Designing a nanobody against a bacterial DUF3224 protein

The target was a bacterial DUF3224 domain-containing protein with this sequence: MSKTISGSFEVKLQPLESSAQDPLMGRMSIDKSFTGPLEGSSKGEMLTARTAVDSTAGYVAIEKFSGILEGKKGGFVLQHFGIMSGGNNRLILEVLPDSGTDELMGISGKMEIKRDRGHHYDFHYDLI

The starting nanobody, numbered sequentially along its chain, was: EVQLVESGGGLVQAGGSLRLSCVASGITIRYDDLAWYRQPPGNERDWVATIGYMYTDYADSVKGRFTVSRDNAKNTLYLQMNSLEPEDTATYYCWDYNRKIWGQGTLVTVSS

Backbone model:
Amino acid sequence: MSKTISGSFEVKLQPLESSAQDPLMGRMSIDKSFTGPLEGSSKGEMLTARTAVDSTAGYVAIEKFSGILEGKKGGFVLQHFGIMSGGNNRLILEVLPDSGTDELMGISGKMEIKRDRGHHYDFHYDLI
Amino acid sequence: EVQLVESGGGLVQAGGSLRLSCVASGITIRYDDLAWYRQPPGNERDWVATIGYMYTDYADSVKGRFTVSRDNAKNTLYLQMNSLEPEDTATYYCWDYNRKIWGQGTLVTVSS
């Protein structure tokens, strides 16, 4: 049974040492704090690339959530693919299948991010 | 100590352009999520645009006309405003989501 929930998050990024040794490539830690029907935290990492065009950038990321989803305790992994180009963002952000733990075993889903008045998520998930 | 200071506002005719700046002091904004908001006369503060480390996002009313950007060397957030309309008249504020601080604002008046 699929559900859609919405809430807010805060994110902190910090640079990490990258083996690429390329000024246009980067590596960052991710720490997030979620509030609303999805409440808890996540930790993860991001690999970034920029180009000679300032408005173009890309990243991939993996983060592990731990907390409560609509009263159910557990965790899962979220995987990101993001491209910013020409003032547009393209983001794929999905639950890694089989990454659910505890009461969230069997979770699947995808997340959309909106930035009106902060950072907000729309989480579309299924739990068997 | 820690502050955000907006500048670049003024009076401009419809169809014109302005570039707003928000200079940060006492903090480094390179990895922060930053936003522009605006408050039209007699109205509430509305979201305009957000820039994060790997994304930008815009309110529908300004998409295609406004561009948010960041100069990390100058520790400065910018808002380039093109094709200005009278309904863009407002006091414009910058906001740092990570540090929860507002700037003092800069007034933009767009005349027809």
């Amino acid at each position: 049974m699929s559900k859609t929930i919405s809430g807010s998050f805060e994110v902190k990024l910090q640079p990490l040492e990258s083996s690429a040794q390329d000024p246009l490539m980067g590596r960052m830690s991710i720490d997030k704090s979620f509030t609303g029907p999805l409440e808890g935290s996540s930790k993860g990492e991001m690999l970034t690339a920029r180009t000679a065009v300032d408005s173009t950038a890309g990243y991939v990321a993996i983060e592990k959530f731990s907390g409560i989803l609509e009263g159910k305790k557990g965790g899962f992994v979220l995987q990101h693919f993001g491209i910013m180009s020409g003032g547009n963002n393209r983001l794929i952000l999905e639950v890694l299948p089989d990454s659910g733990t505890d009461e969230l075993m069997g979770i699947s889903g995808k997340m959309e991010i909106k930035r009106d008045r902060g950072h907000h998520y729309d989480f579309h998930y299924d739990l068997i | 100590e820690v502050q955000l200071v907006e500048s670049g506002g003024g009076l401009v005719q419809a169809g014109g352009s302005l570039r707003l700046s928000c200079v940060a002091s006492g903090i480094t904004i390179r990895y922060d999520d930053l936003a522009w908001y605006r408050q039209p006369p007699g109205n509430e503060r509305d979201w305009v645009a957000t820039i994060g480390y790997m994304y930008t996002d815009y309110a529908d009313s300004v998409k295609g006309r406004f561009t948010v950007s960041r100069d990390n060397a100058k520790n400065t957030l910018y808002l380039q405003m093109n094709s200005l309309e009278p309904e863009d008249t407002a006091t414009y504020y910058c906001w740092d989501y990570n540090r929860k601080i507002w700037g003092q604002g800069t007034l933009v008046t767009v005349s027809s």

All structures and changes in binding described here were computed, and none was measured.

The first design made the change Y55→W in the nanobody's CDR2, where the tyrosine lay against target R115 and formed a hydrogen bond with target H119. Binding was predicted to stay about the same, so the starting design remained the current lead. Tryptophan touched both residues without the hydrogen bond, suggesting that this bond was dispensable.

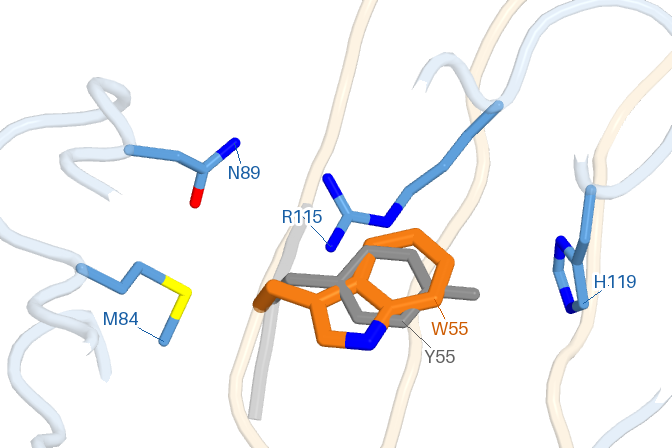
Y55→W beside target M84, N89, R115 and H119, with the old side chain in gray, the new one in orange and target residues in blue. Only one of the repeated predictions is pictured each time, with dashes for its possible hydrogen bonds; a bond that most other predictions lack is treated as absent in the text.

The next design combined D33→T/T50→I. D33, in CDR1, rested on target H119 and hydrogen-bonded to it, while T50, in CDR2, touched target R115. The pair was predicted to weaken binding greatly. No reliable pose emerged. Bulkier, less polar side chains may have fitted poorly here, but the two effects could not be separated.

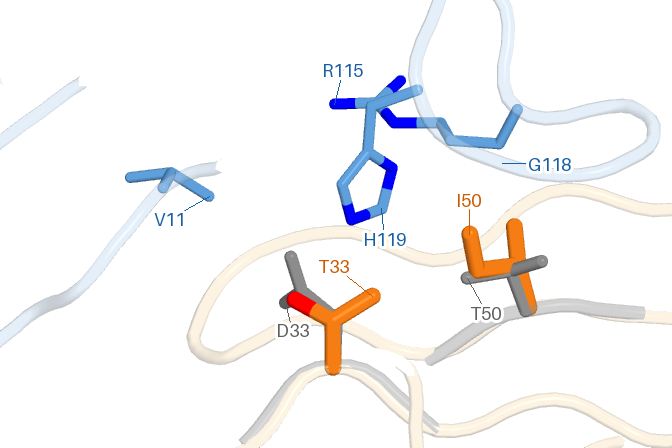
D33→T/T50→I laid onto the earlier design's pose, with target V11, R115, G118 and H119.

Y55→E/T56→H altered neighbors in CDR2. Y55 met target R115 and H119, and T56 touched target M84 and made a backbone hydrogen bond to target N89. Predicted binding was essentially unchanged. The glutamate formed a salt bridge with target R115 and reached M84, but the histidine turned to the target's S55 and gave up the backbone bond. With some framework contacts also lost, gains and losses may have canceled.

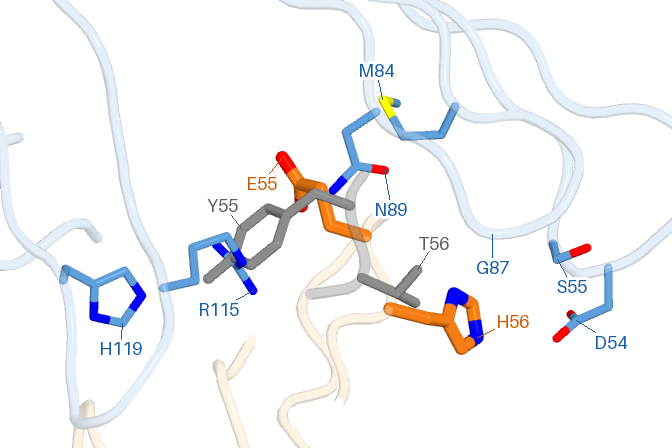
Y55→E/T56→H near target S55, M84, N89, R115 and H119.

D33→P replaced only the CDR1 aspartate that bonded to target H119. A large weakening of binding was predicted, and the nanobody could not be placed with confidence. Proline has no polar side chain and restricts the backbone, so it may have both removed the bond and distorted the base of the loop.

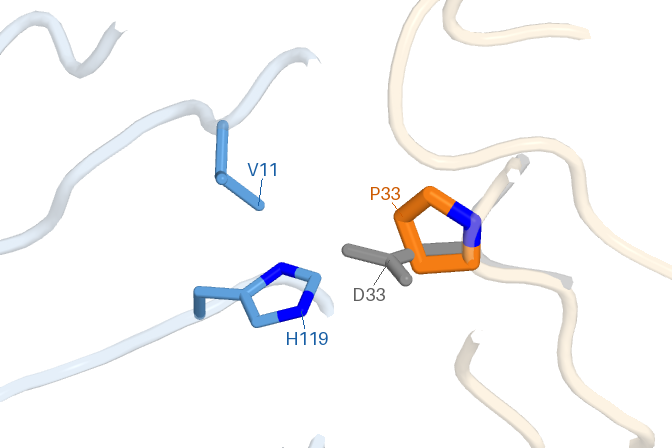
D33→P with target V11 and H119.

Y53→I changed a CDR2 tyrosine that lay across target L13, M28 and T48 and bonded through the backbone to target R50. This was predicted to weaken binding. Isoleucine kept everything except the contact with target T48. A short, branched side chain probably covered this largely nonpolar patch less fully than the ring had.

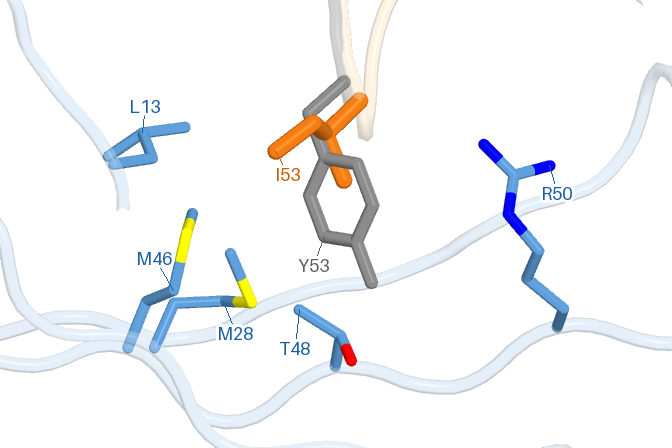
Y53→I among target L13, M28, M46, T48 and R50.

In G52→F/Y53→F, the first change replaced a CDR2 glycine with no lasting target contact, and the second removed the hydroxyl from the tyrosine on target L13, M28 and T48. The prediction was for weaker binding. F52 reached target V11, L13 and R115, but F53 lost L13 and the backbone bond to R50, and nanobody M54 and T56 also lost contacts. The added ring may have pushed the loop out of place.

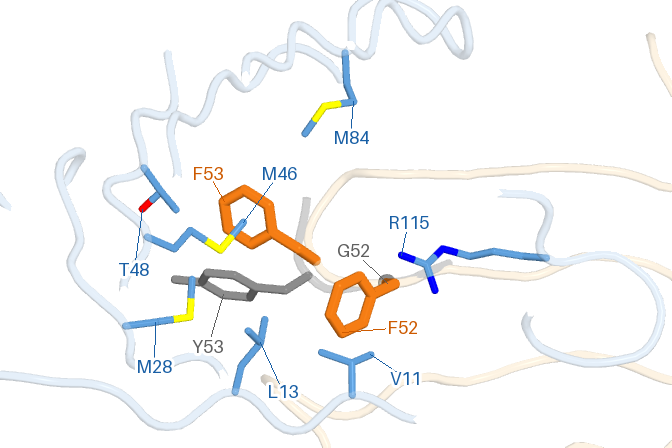
G52→F/Y53→F with target V11, L13, M28, T48 and R115.

Y53→L/D57→P exchanged the same tyrosine along with the CDR2 aspartate that formed a salt bridge with target R115. Together they were predicted to weaken binding. The nanobody took a different pose, with L53 on target T48, A57, Y59 and M84, and P57 on target V11 and L13. Losing the ring and the charge pair may have removed what held the original orientation.

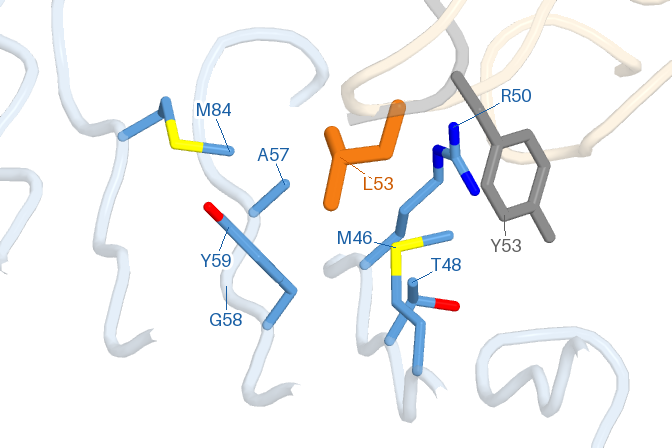
Y53→L with target T48, R50, A57, Y59 and M84.

Y53→H/Y55→H put histidine in place of both the tyrosine on target L13, M28 and T48 and the one beside target R115 and H119. Binding was predicted to weaken sharply. No dependable pose was found. A smaller, more polar ring may have suited the nonpolar patch at position 53 poorly, although neither change was tested alone.

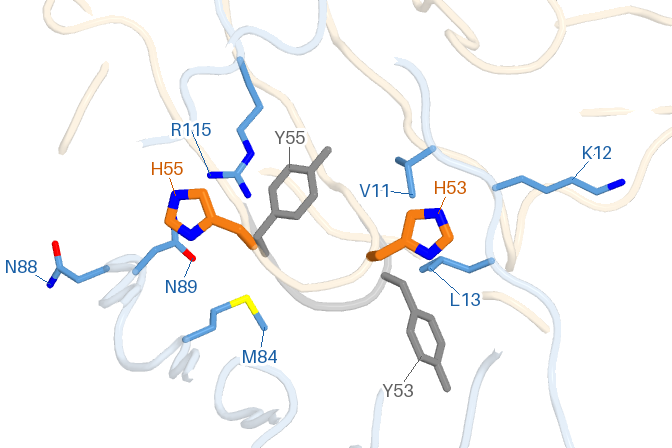
Y53→H/Y55→H laid onto the earlier design's pose, with target V11, L13, M84, N89 and R115.

Y55→S/T56→V again replaced the tyrosine by target R115 and H119 and the threonine by target M84 and N89. The pair was predicted to strengthen binding, and this design became the current lead. Serine hydrogen-bonded to target R115, while valine kept the threonine's contacts and added target G87. Nanobody D33 gained a salt bridge to target R115, and nanobody D57 a hydrogen bond to target N89. Serine may have made room around the arginine while valine, shaped like threonine but nonpolar, suited the methionine. Their separate shares were unknown.

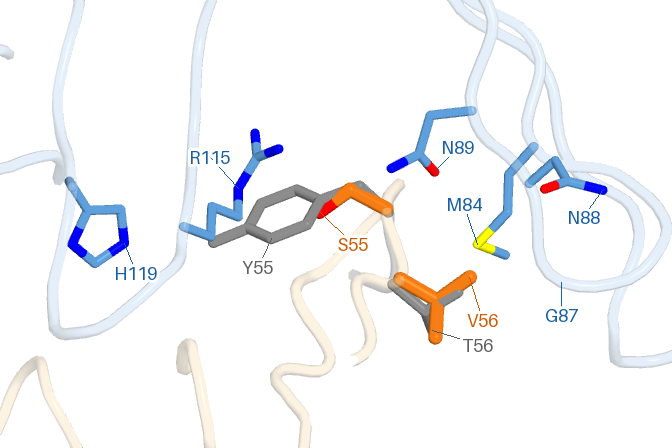
Y55→S/T56→V with target M84, G87, N89, R115 and H119.

Y31→F/Y53→F removed the hydroxyls from two tyrosines of the new lead. Y31, in CDR1, rested on target P15 and M28, and Y53 now lay on target L13, M28 and M46, still bonded to R50. Weaker binding was predicted. Both phenylalanines kept these contacts, and only nanobody D57 lost its packing against target R115, so the contacts offered little explanation.

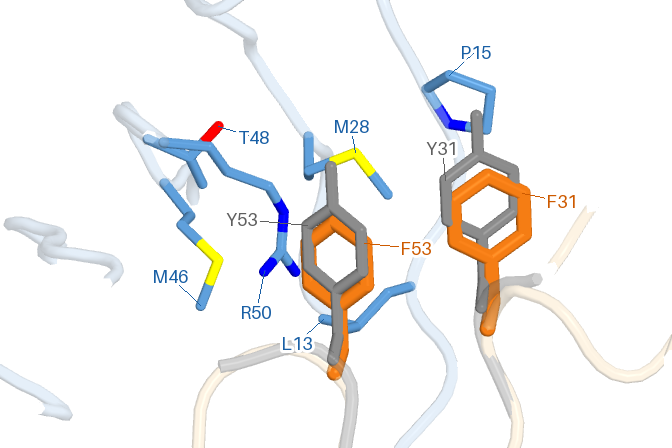
Y31→F/Y53→F with target L13, P15, M28, M46 and R50.

Y53→R placed a positive charge where the ring had covered target L13, M28 and M46. It was predicted to weaken binding severely, and the complex had no trustworthy pose. Arginine was probably a poor match for a nonpolar surface with the target's own R50 close by.

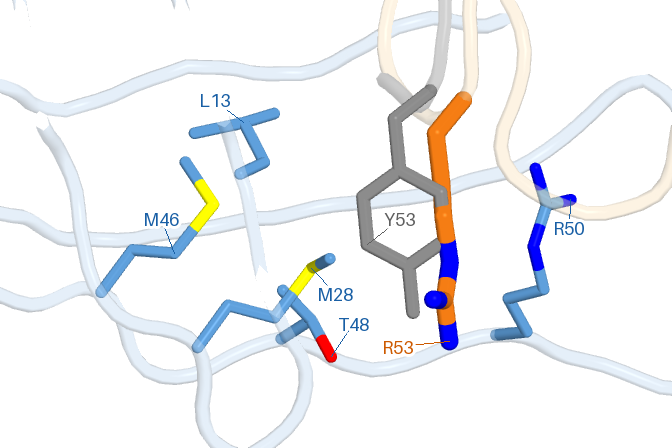
Y53→R with target L13, M28, M46, T48 and R50.

S55→D/K100→Q changed the serine bonded to target R115 and a CDR3 lysine that formed a salt bridge with target E10. The pair made no clear difference to predicted binding, and the current lead was kept. D55 paired with target R115, whereas Q100 made no steady contact, and several other contacts shifted. The new salt bridge may have offset the lost one, or neither may have mattered much.

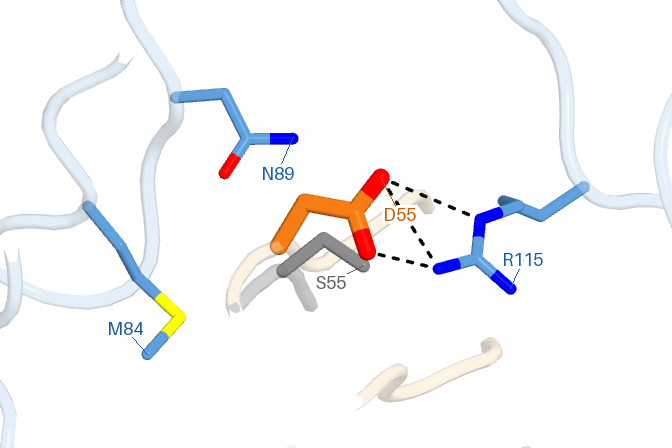
S55→D with target M84, N89 and R115.

Y31→M replaced the CDR1 ring on target P15 and M28 with a flexible chain. This change was predicted to weaken binding. Methionine kept target M28 but touched L13 instead of P15, and nanobody D33 lost its salt bridge to target R115. Flat rings often stack well on proline, which may be part of what tyrosine supplied.

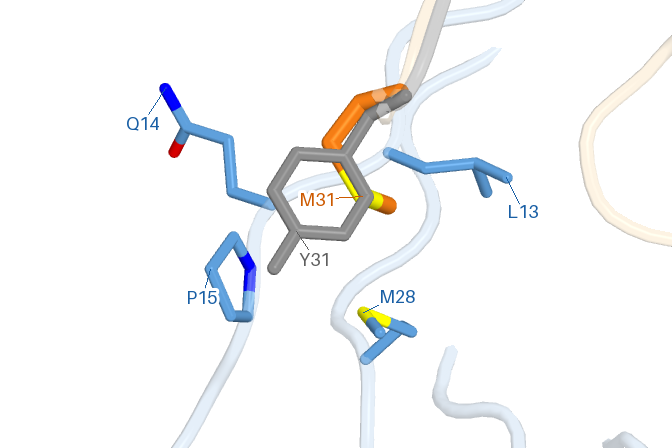
Y31→M with target L13, Q14, P15 and M28.

Y31→D/T50→S altered that tyrosine on target P15 and M28, together with the threonine that touched target R115 and bonded to its backbone. Predicted binding weakened greatly. D31 made no lasting contact, S50 kept the bond but lost the packing, and the salt bridge from nanobody K100 to target E10 disappeared. A short, charged side chain probably could not replace a ring on this nonpolar spot, though the change at 50 may also have contributed.

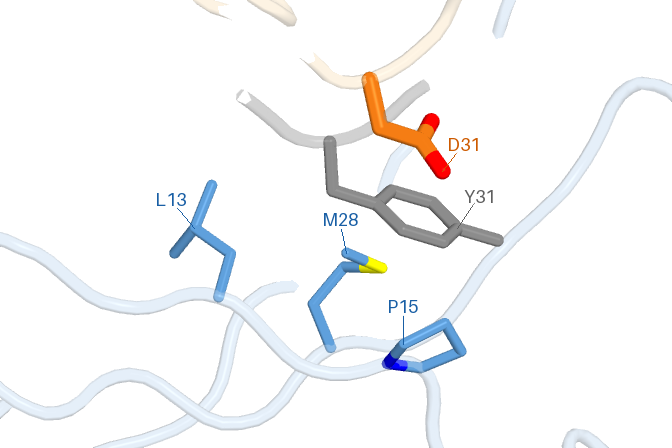
Y31→D with target L13, P15 and M28.

D33→S changed the aspartate that, in the current lead, paired with target R115 and both touched and hydrogen-bonded to target H119. It was predicted to strengthen binding, and the design became the current lead. Serine kept only the bond to target H119, so added contacts could not explain the gain. Burying a charge may have cost more than the salt bridge returned. Given the earlier proline and threonine designs, the position seemed to suit a small, unbranched polar residue, although threonine had not been tested alone.

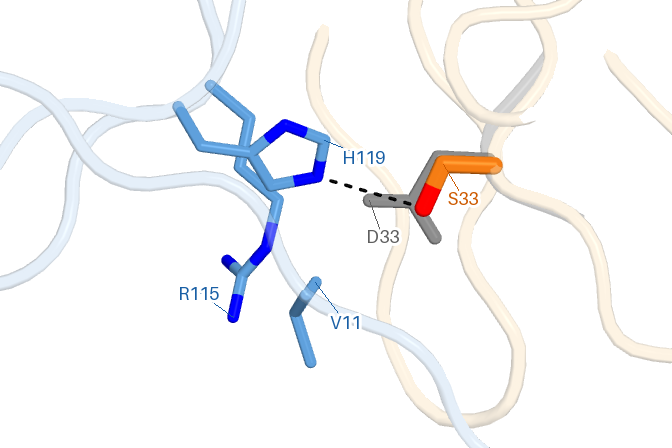
D33→S with target V11, R115 and H119.

M54→I replaced a CDR2 methionine that stretched over target M46, T48, A57, G58 and Y59. Binding was predicted to weaken. Isoleucine reached target M84 but lost M46 and G58, and nanobody S55 and V56 each lost some packing. The long, flexible methionine probably followed this surface better than a side chain branched close to the backbone.

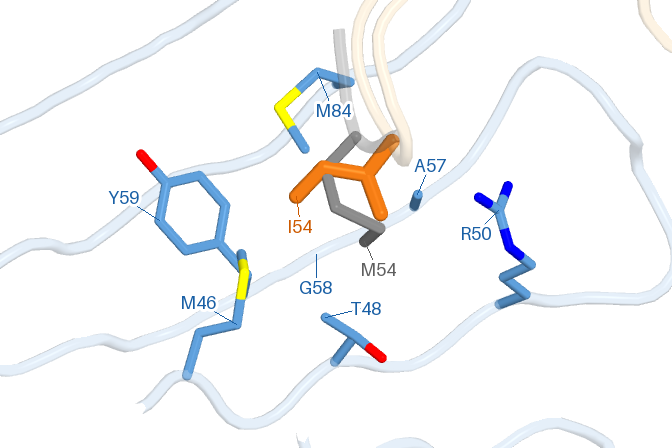
M54→I with target M46, T48, A57, G58, Y59 and M84.

Y53→R/Y97→I changed the tyrosine on target L13, M28 and M46 and a CDR3 tyrosine that lay along target R117, G118 and H119, bonding to the G118 backbone. The combination was predicted to weaken binding greatly. It gave no reliable pose. Arginine at 53 had done the same alone, so little could be learned about isoleucine at 97.

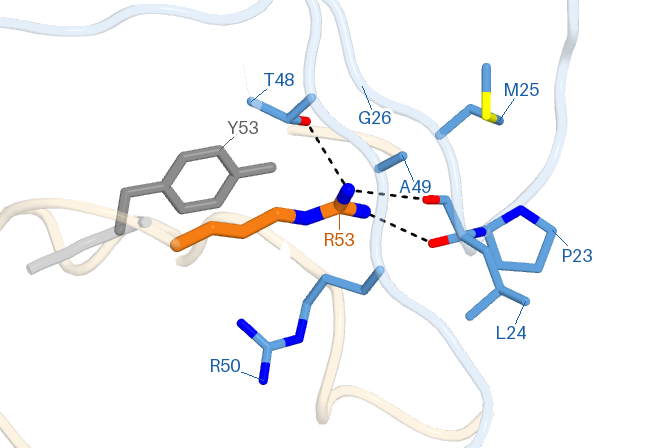
Y53→R with target P23, L24, M25, T48 and R50.

L34→N/Y97→D paired a change at a CDR1 leucine that had no steady target contact with another at the tyrosine along target R117, G118 and H119. Binding was predicted to strengthen, and the design became the current lead. N34 also stayed clear of the target. D97 hydrogen-bonded to target H119, while nanobody S33 lost its bond to that residue and nanobody W47 left target R117. The new aspartate also sat near the like charge of target E10. These contacts did not readily explain the gain, and neither change could be credited alone.

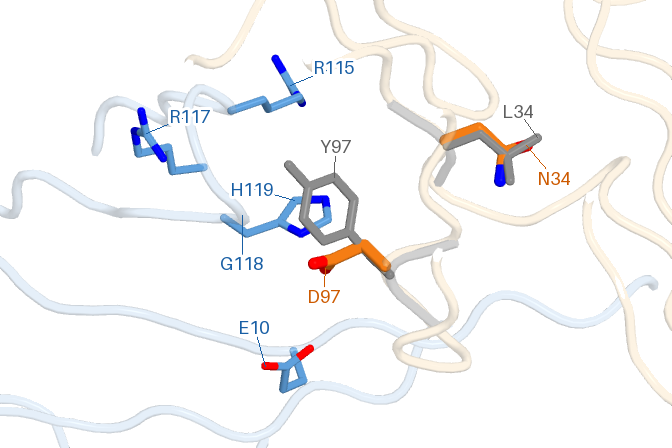
L34→N/Y97→D with target E10, R115, R117, G118 and H119.

Y31→A/Y58→W replaced the ring on target P15 and M28 and a CDR2 tyrosine that only grazed target G87. The pair was predicted to weaken binding, so the current lead stood. Alanine touched only target L13, and tryptophan still just brushed G87. Uncovering target P15 and M28 was the likelier cause, in keeping with the methionine result at 31.

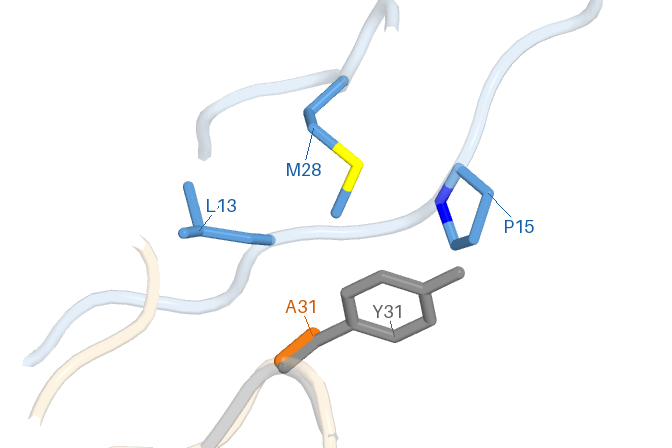
Y31→A with target L13, P15 and M28.

The best design overall carried D33→S/L34→N/Y55→S/T56→V/Y97→D. It had a confidently modelled interface and was predicted to bind much more strongly than the starting nanobody. Its sequence was: EVQLVESGGGLVQAGGSLRLSCVASGITIRYDSNAWYRQPPGNERDWVATIGYMSVDYADSVKGRFTVSRDNAKNTLYLQMNSLEPEDTATYYCWDDNRKIWGQGTLVTVSS

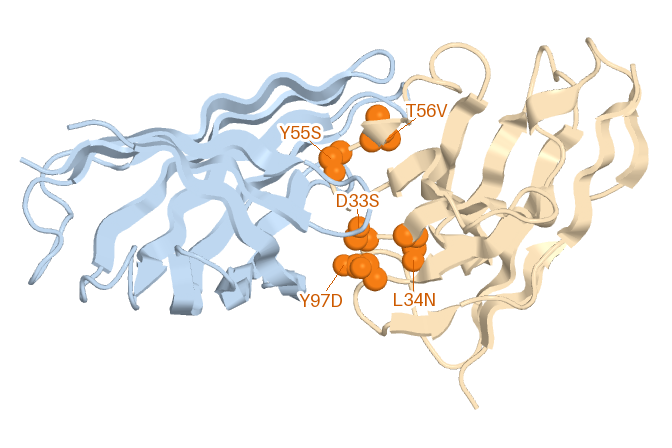
The whole final complex, with the target in pale blue, the nanobody in pale orange and the side chains that differ from the start as orange spheres.

Against this target, the predictions favored broad side chains over the largely nonpolar face of its strands. Nanobody Y31 covered target P15 and M28, nanobody Y53 covered target L13, M28, M46 and T48, and nanobody M54 lay on target T48, A57 and Y59. Every design that replaced one of these was predicted to weaken binding, even the one that only exchanged both tyrosines for phenylalanine. Valine at 56 fitted against target M84 and G87 and kept the backbone bond to N89.

Around target R115, the predictions favored compact polar partners: nanobody T50 and S55 for hydrogen bonds and D57 for a salt bridge. Position 55 tolerated several side chains, but designs with an acid there brought no predicted gain. Position 33 did best with a small, neutral serine, and aspartate at 97 bonded to target H119 in a design that also carried N34. The nanobody's framework residues Y37, R45, D46 and W47 held the target's loop from R115 to R117, while its N98 and K100 met target V11 and E10, although the lysine appeared replaceable.

The clearest things to avoid, by these predictions, were arginine at 53, proline at 33, isoleucine at 54 and the loss of the ring at 31 or 53. Designs with a bulky residue at 52, proline at 57 or a replacement for T50 were also predicted to weaken binding, though each carried a second change.